The target was profilin from Aspergillus, a small actin-binding protein. Its site for the binder was made up of the C-terminal helix, the neighbouring strands of the sheet, and the loops around them.

Profilin sequence: MGSGQFDKAAILSYDISDVEAQSPTFKISKEEIAGLKAAFASPGSAFQTGFTVGGDKFVAIKADDRSLYGKKGKEGIVVVKAVSCVMVAHHGEAVQTTNAATVVENLVDYINNPR

Starting sequence of the 82-residue minibinder: INVLIRVAAIGAGAGYSERDILNILESIKRIISKYGRGPRAIRAADKVLDRFEAEMARDLGDPEKARRTAIELKRVVFRYLN

Folding the sequences together gives this model.
Amino acid sequence: MGSGQFDKAAILSYDISDVEAQSPTFKISKEEIAGLKAAFASPGSAFQTGFTVGGDKFVAIKADDRSLYGKKGKEGIVVVKAVSCVMVAHHGEAVQTTNAATVVENLVDYINNPR
Amino acid sequence: INVLIRVAAIGAGAGYSERDILNILESIKRIISKYGRGPRAIRAADKVLDRFEAEMARDLGDPEKARRTAIELKRVVFRYLN
Repeated sequence: MGSGQFDKAAILSYDISDVEAQSPTFKISKEEIAGLKAAFASPGSAFQTGFTVGGDKFVAIKADDRSLYGKKGKEGIVVVKAVSCVMVAHHGEAVQTTNAATVVENLVDYINNPR
Repeated sequence: INVLIRVAAIGAGAGYSERDILNILESIKRIISKYGRGPRAIRAADKVLDRFEAEMARDLGDPEKARRTAIELKRVVFRYLN
């Protein structure tokens, strides 16, 4: 448990309109943010079209009103809504998406209930 | 809430483990609970974040990255506590 799951992360505004914070190398365009917003509004279409983050296209493997998980080969993206923002995290090929997603969900849960 | 979210994102993006991120978040929460805002809270946070920087420099083997991460963490945390 001493090593991190992610190599890049960002925080988006709750309305999914802008980047609130980001890793220096994690460039997320306005168009990509709009695509993420659309995926949460219509999870079914996310499964059909996938979504783009940081210039890379990901295939949706989970999409619902809180969470969006995507894969590009062995790389992945985990997007989870918190109470006041949206967390976006990228993992590399050495990491399983389900493990990475658990970490993000746990961090969001902690932030939502900061006891 | 917003300060914890920003700290979590900075930690995650720097490659810190879930445990290390949660330890930082818990430390900041305790400081806020004990001191609220102000110079006492800022001094306590400065000390805690220096400790985490040293630990991460050892664990990640990249002291420059640990330094840059600590600067970013302090900027976010001190802005909130001021």

All structures and outcomes here came from a structural model, so they are plausible predictions that have not been checked by experiment.

At the start, the binder's first helix laid I5 and A9 against target I11, and the following loop made a backbone hydrogen bond from binder G15 to target G4. The second helix ran along the target's helix, from binder E18 at target V103 and N106 to binder K29 at the target's tail. Each variant was compared with the parent sequence, meaning the best design up to that point, and all changes were in the binder.

E26F, in the second helix, came out behind in the prediction. Binder E26 had hydrogen-bonded to target Y110, and with phenylalanine there the model could not place the binder reliably. A flexible, polar side chain may have suited this position better than a rigid, nonpolar ring.

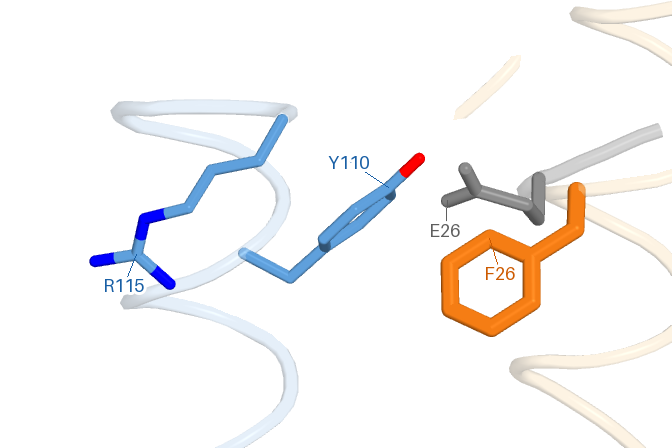
E26F beside target Y110 and R115, with the old side chain in gray, the new one in orange and target residues in blue. Throughout, dashed lines are the polar contacts of just the one model drawn; the text goes by what most predictions agree on, which may be fewer bonds.

A12K, in the first helix, fell far behind the parent sequence. Binder A12 had only grazed target F6, A9 and M87, and the lysine variant gave no dependable complex. Those neighbours are nonpolar, so the likely cost was burying a charge with nothing to pair it with.

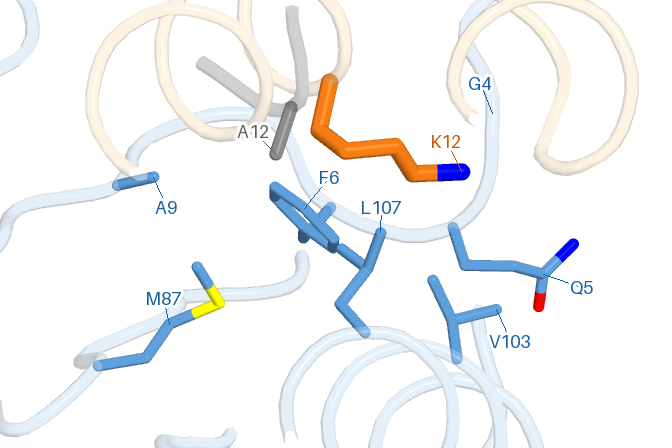
A12K among target F6, A9, M87, V103 and L107.

A12L, at the same position, came out ahead in the prediction and was carried forward. Where alanine had scarcely reached the target, leucine rested against target F6, M87 and L107. It appeared to fill a hydrophobic hollow between the target's sheet and helix that a methyl group had left partly empty.

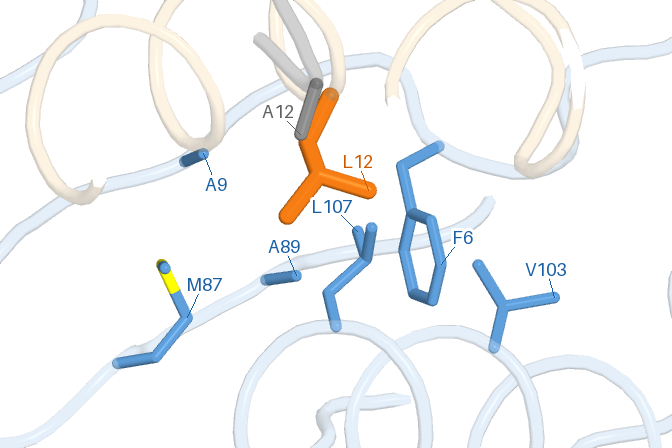
A12L among target F6, A9, M87 and L107.

The pair L12F/S17N finished far behind. In the parent sequence, binder L12 sat against target F6, M87 and L107, while binder S17, in the loop, skimmed target S3 and G4. The variant had no trustworthy placement. Phenylalanine may have been too broad and stiff for the hollow, although the two changes were not separated.

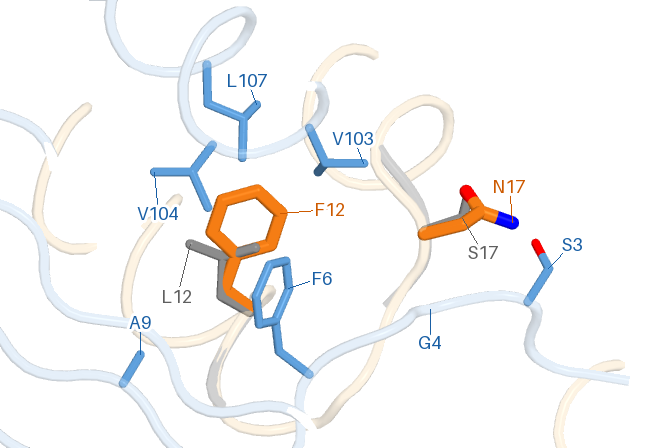
L12F/S17N laid onto the earlier design's pose, near target S3, G4, F6 and L107.

G13E, in the first helix, came out behind. Binder G13 had lain loosely beside target D7, K8, A9 and S23, and glutamate reached S23 and hydrogen-bonded to it. The added contact did not explain the result; one possibility was an unfavorable approach to the negative charge of target D7.

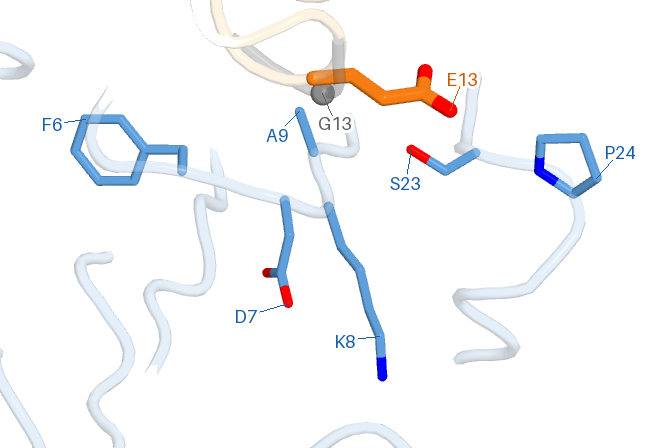
G13E near target D7, K8, A9 and S23.

With S17F the prediction was about level, and serine stayed. The ring lay against target S3 and G4, which serine had only brushed. These small loop residues offer little hydrophobic surface, which may be why covering them brought no advantage.

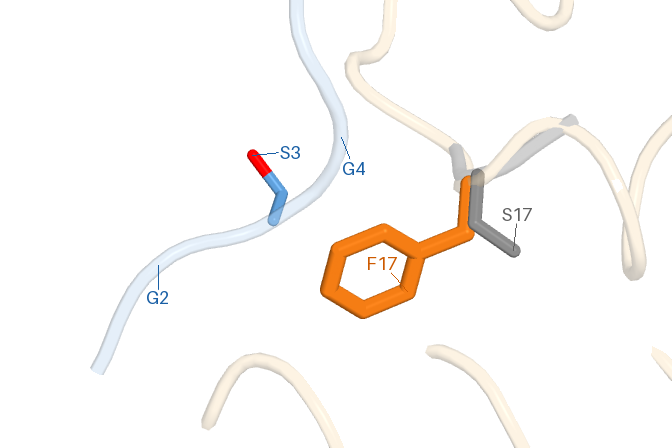
S17F beside target G2, S3 and G4.

I21V, in the second helix, put the design behind the parent sequence. Valine still met target L107, as isoleucine had, but binder L12 lost its contact with target M87 and binder E18 no longer packed against target N106. Removing a single carbon seemed to loosen the fit on either side.

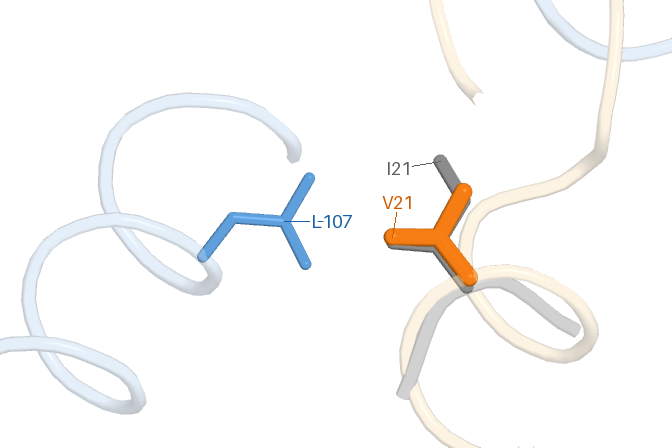
I21V next to target L107.

The loop change G15L came out behind in the prediction. The backbone hydrogen bond to target G4 survived, and leucine added a contact with target F6, so the contacts alone did not account for the loss. Glycine can adopt backbone angles that strain other residues, and the turn between the helices may have relied on that freedom.

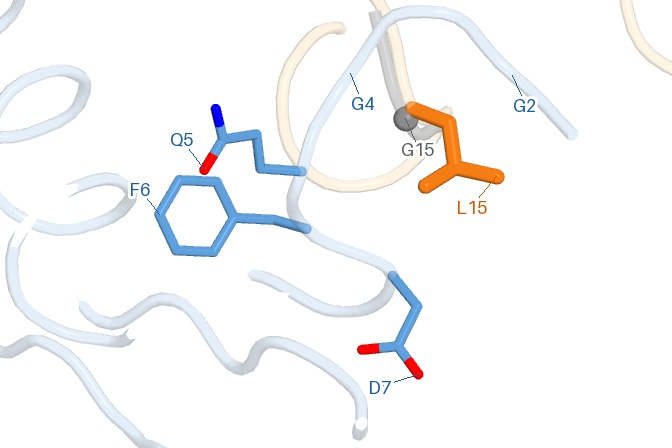
G15L near target G4, Q5 and F6.

R6P, in the first helix, ran about even with the parent sequence and was not kept. Binder R6 had leaned on target I11 and hydrogen-bonded to the backbone of target E20. Proline made only a glancing contact with I11, while binder L4 gained one with target P114. The arginine's hydrogen bond therefore looked dispensable, or was offset by that gain.

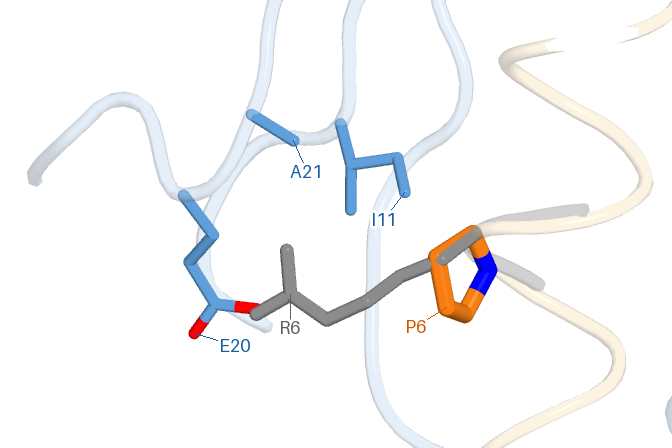
R6P near target I11, E20 and A21.

I5A, one residue earlier, came out far ahead in the prediction and joined A12L in the parent sequence. Isoleucine had pressed against target I11, C85 and I111. Alanine kept only I111, and binder L4 gained contact with target P114. The bulky, beta-branched isoleucine may have crowded this spot, whereas alanine, which also favors helix formation, could have let the first helix settle more comfortably.

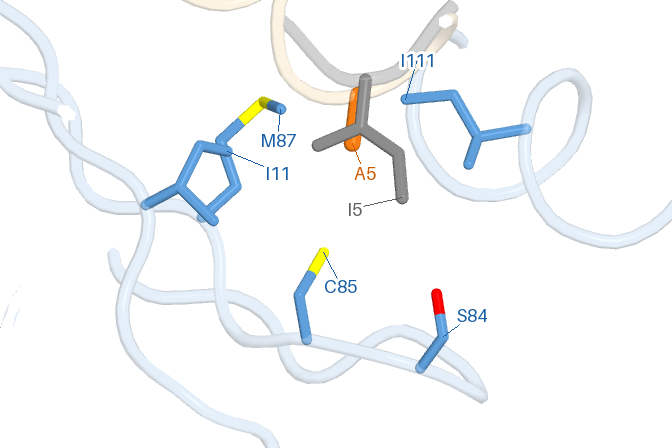
I5A among target I11, C85, M87 and I111.

G13P/D20V ended up behind. Proline lay against target D7, K8 and A9, which glycine had hardly reached, and valine gave up the faint contact of binder D20 with target G2. Nearby, binder N2, A5 and R6 gained contacts with target E20, I11 and A21, respectively, while binder A5, L12 and E26 lost theirs with target I111, M87 and Y110. This suggested a shifted first helix, as proline might cause, but neither change was tested alone.

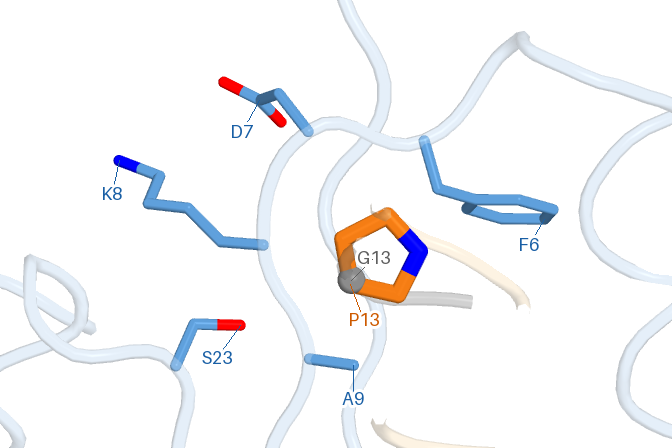
G13P near target D7, K8, A9 and S23.

E26R/K29H, both in the second helix, moved ahead in the prediction, and the pair was carried forward. Arginine lay against target Y110 as glutamate had. Histidine, like lysine, touched target P114 and R115 and hydrogen-bonded to the R115 backbone. The unchanged contacts offered no explanation, and the gain could not be assigned to either residue.

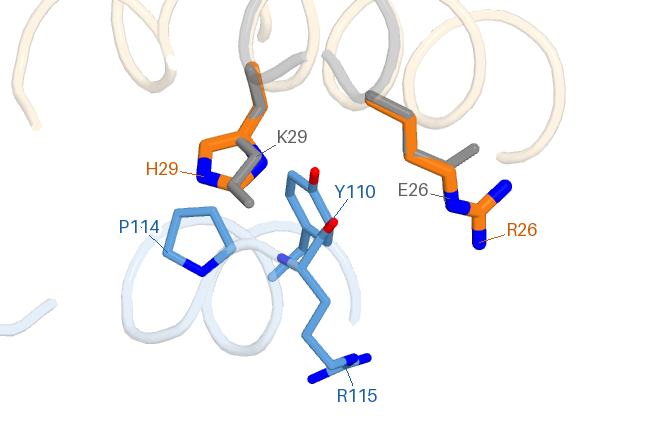
E26R/K29H beside target Y110, P114 and R115.

G13L left the prediction about where it was, so glycine remained. Leucine turned the loose approach to target D7, K8 and A9 into firm contact, but binder A5, A9 and L12 lost their hold on target I111, I11 and M87, respectively. Packing gained at one place on the first helix was apparently paid for along the rest of it.

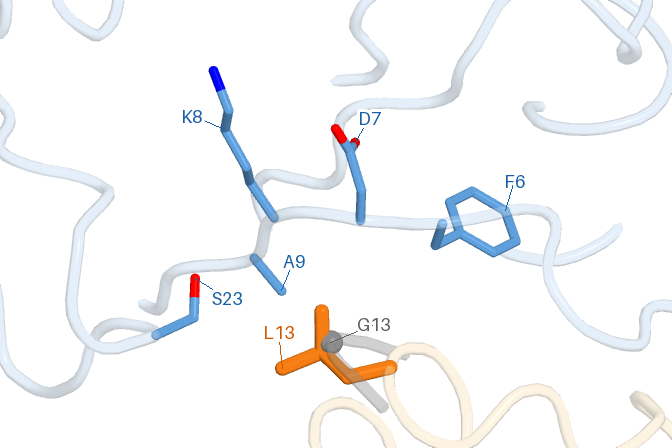
G13L near target D7, K8, A9 and S23.

R6K/E18W came out far behind. Lysine touched target E20 and A21 but lacked the arginine's hydrogen bond to the E20 backbone. Tryptophan kept the glutamate's contact with target V103 but lost both packing and a hydrogen bond at target N106. Binder A5 gained target I11, binder L22 lost target L107, and binder R26 sat close to the like charge of target R115. Since position 6 had tolerated proline earlier, E18W was the likelier cause, though it was not isolated.

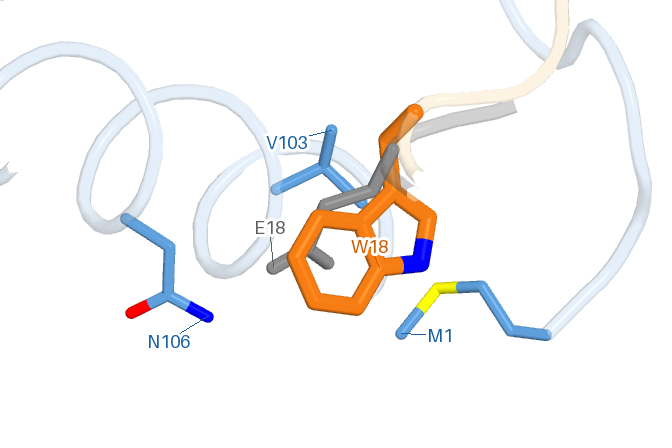
E18W near target V103 and N106.

A8W, in the first helix, landed far behind the parent sequence. Binder A8 had made only light contact with target M87 and I111, and with tryptophan the model found no convincing arrangement. That light contact probably did not mean there was room for a large ring system against the target's sheet.

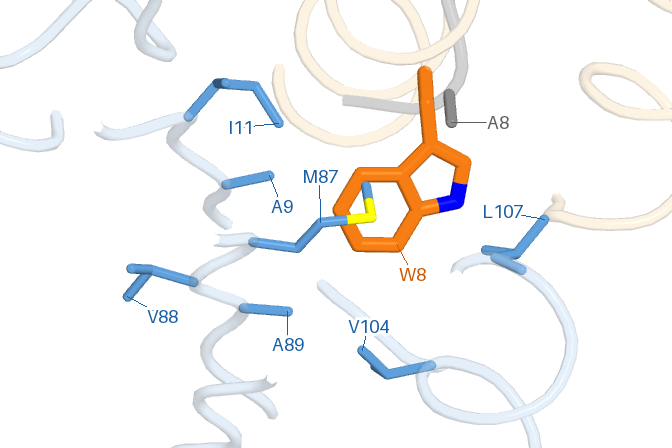
A8W among target A9, I11, M87 and L107.

The loop change Y16R came out about level and was not adopted. Tyrosine had just brushed target G4, and arginine made no lasting contact with the target. This side chain seemed to contribute little to the interface.

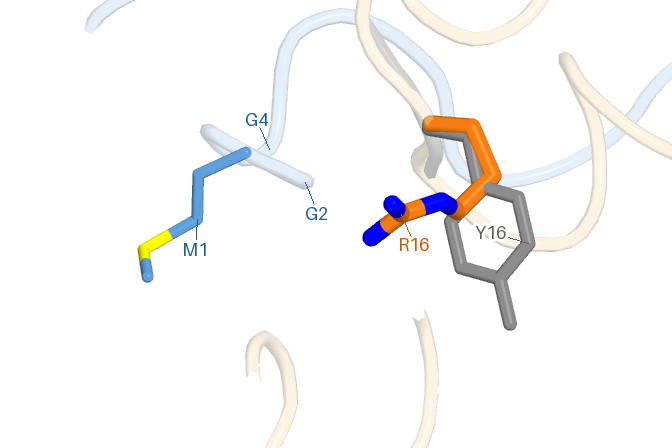
Y16R near target M1, G2 and G4.

A5V/E18S dropped far behind in the prediction. Valine reached target I11 and C85 in addition to the alanine's contact with target I111, restoring the pattern seen with isoleucine. Serine still touched target V103 but lost the glutamate's packing and hydrogen bond at target N106. Renewed crowding at position 5, the shorter reach at position 18, or both could have been responsible.

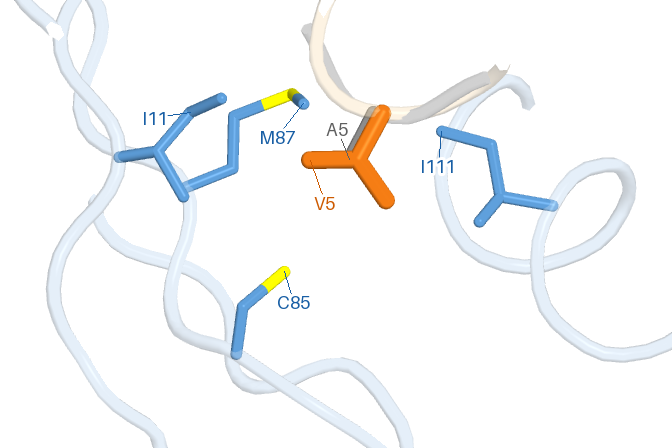
A5V among target I11, C85, M87 and I111.

Y16V was roughly tied with the parent sequence, and tyrosine stayed. Valine grazed target G4 just as tyrosine had, and binder E18 lost its packing against target N106 at no evident cost. Aromatic, charged and small branched side chains had thus all fared alike at position 16.

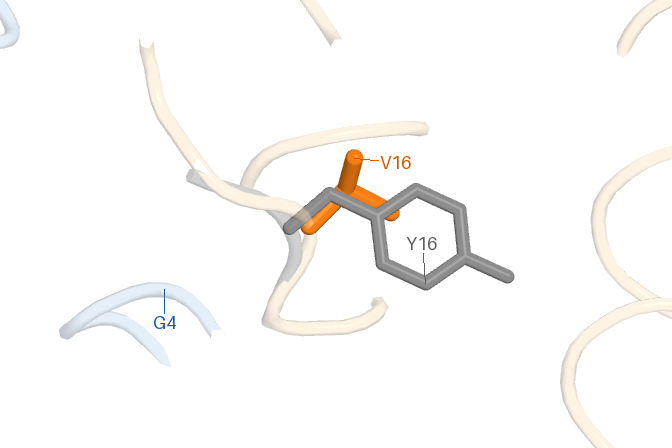
Y16V next to target G4.

The best design overall carried I5A/A12L/E26R/K29H. It came out far ahead of the start in the prediction, and its interface was modelled with confidence.

Final sequence: INVLARVAAIGLGAGYSERDILNILRSIHRIISKYGRGPRAIRAADKVLDRFEAEMARDLGDPEKARRTAIELKRVVFRYLN

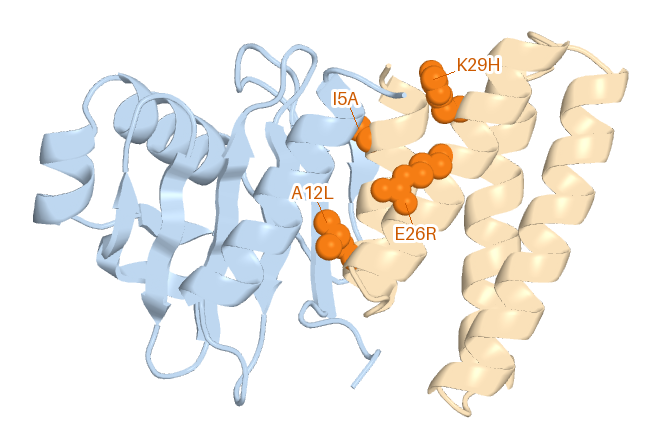
The whole final complex, with the target in pale blue, the binder in pale orange and the side chains that differ from the start as orange spheres.

The predictions favored a binder whose first helix matched the target's surface closely in size. That meant leucine at binder position 12, in the hollow formed by target F6, A9, M87 and L107, and alanine at positions 5 and 8, near target I111. On the second helix, binder I21, L22 and L25 provided hydrophobic cover for target L107 and Y110, with isoleucine preferred to valine at 21. Binder E18 supplied a hydrogen bond to target N106 and looked worth keeping, although it was only ever replaced alongside another change. Binder R26 and H29 were favored as a pair against target Y110, P114 and R115. Glycine was preferred to leucine at binder position 15, whose backbone bonded to target G4, and nothing tried improved on glycine at 13.

The changes to avoid, by the same predictions, were lysine and probably phenylalanine at binder position 12, beta-branched residues at 5, tryptophan at 8, glutamate and possibly proline at 13, and phenylalanine at 26. Binder positions 6, 16 and 17 tolerated the single changes tried. Extra contacts around the rim of the site brought no predicted benefit, whereas side chains of suitable size at its hydrophobic centre did.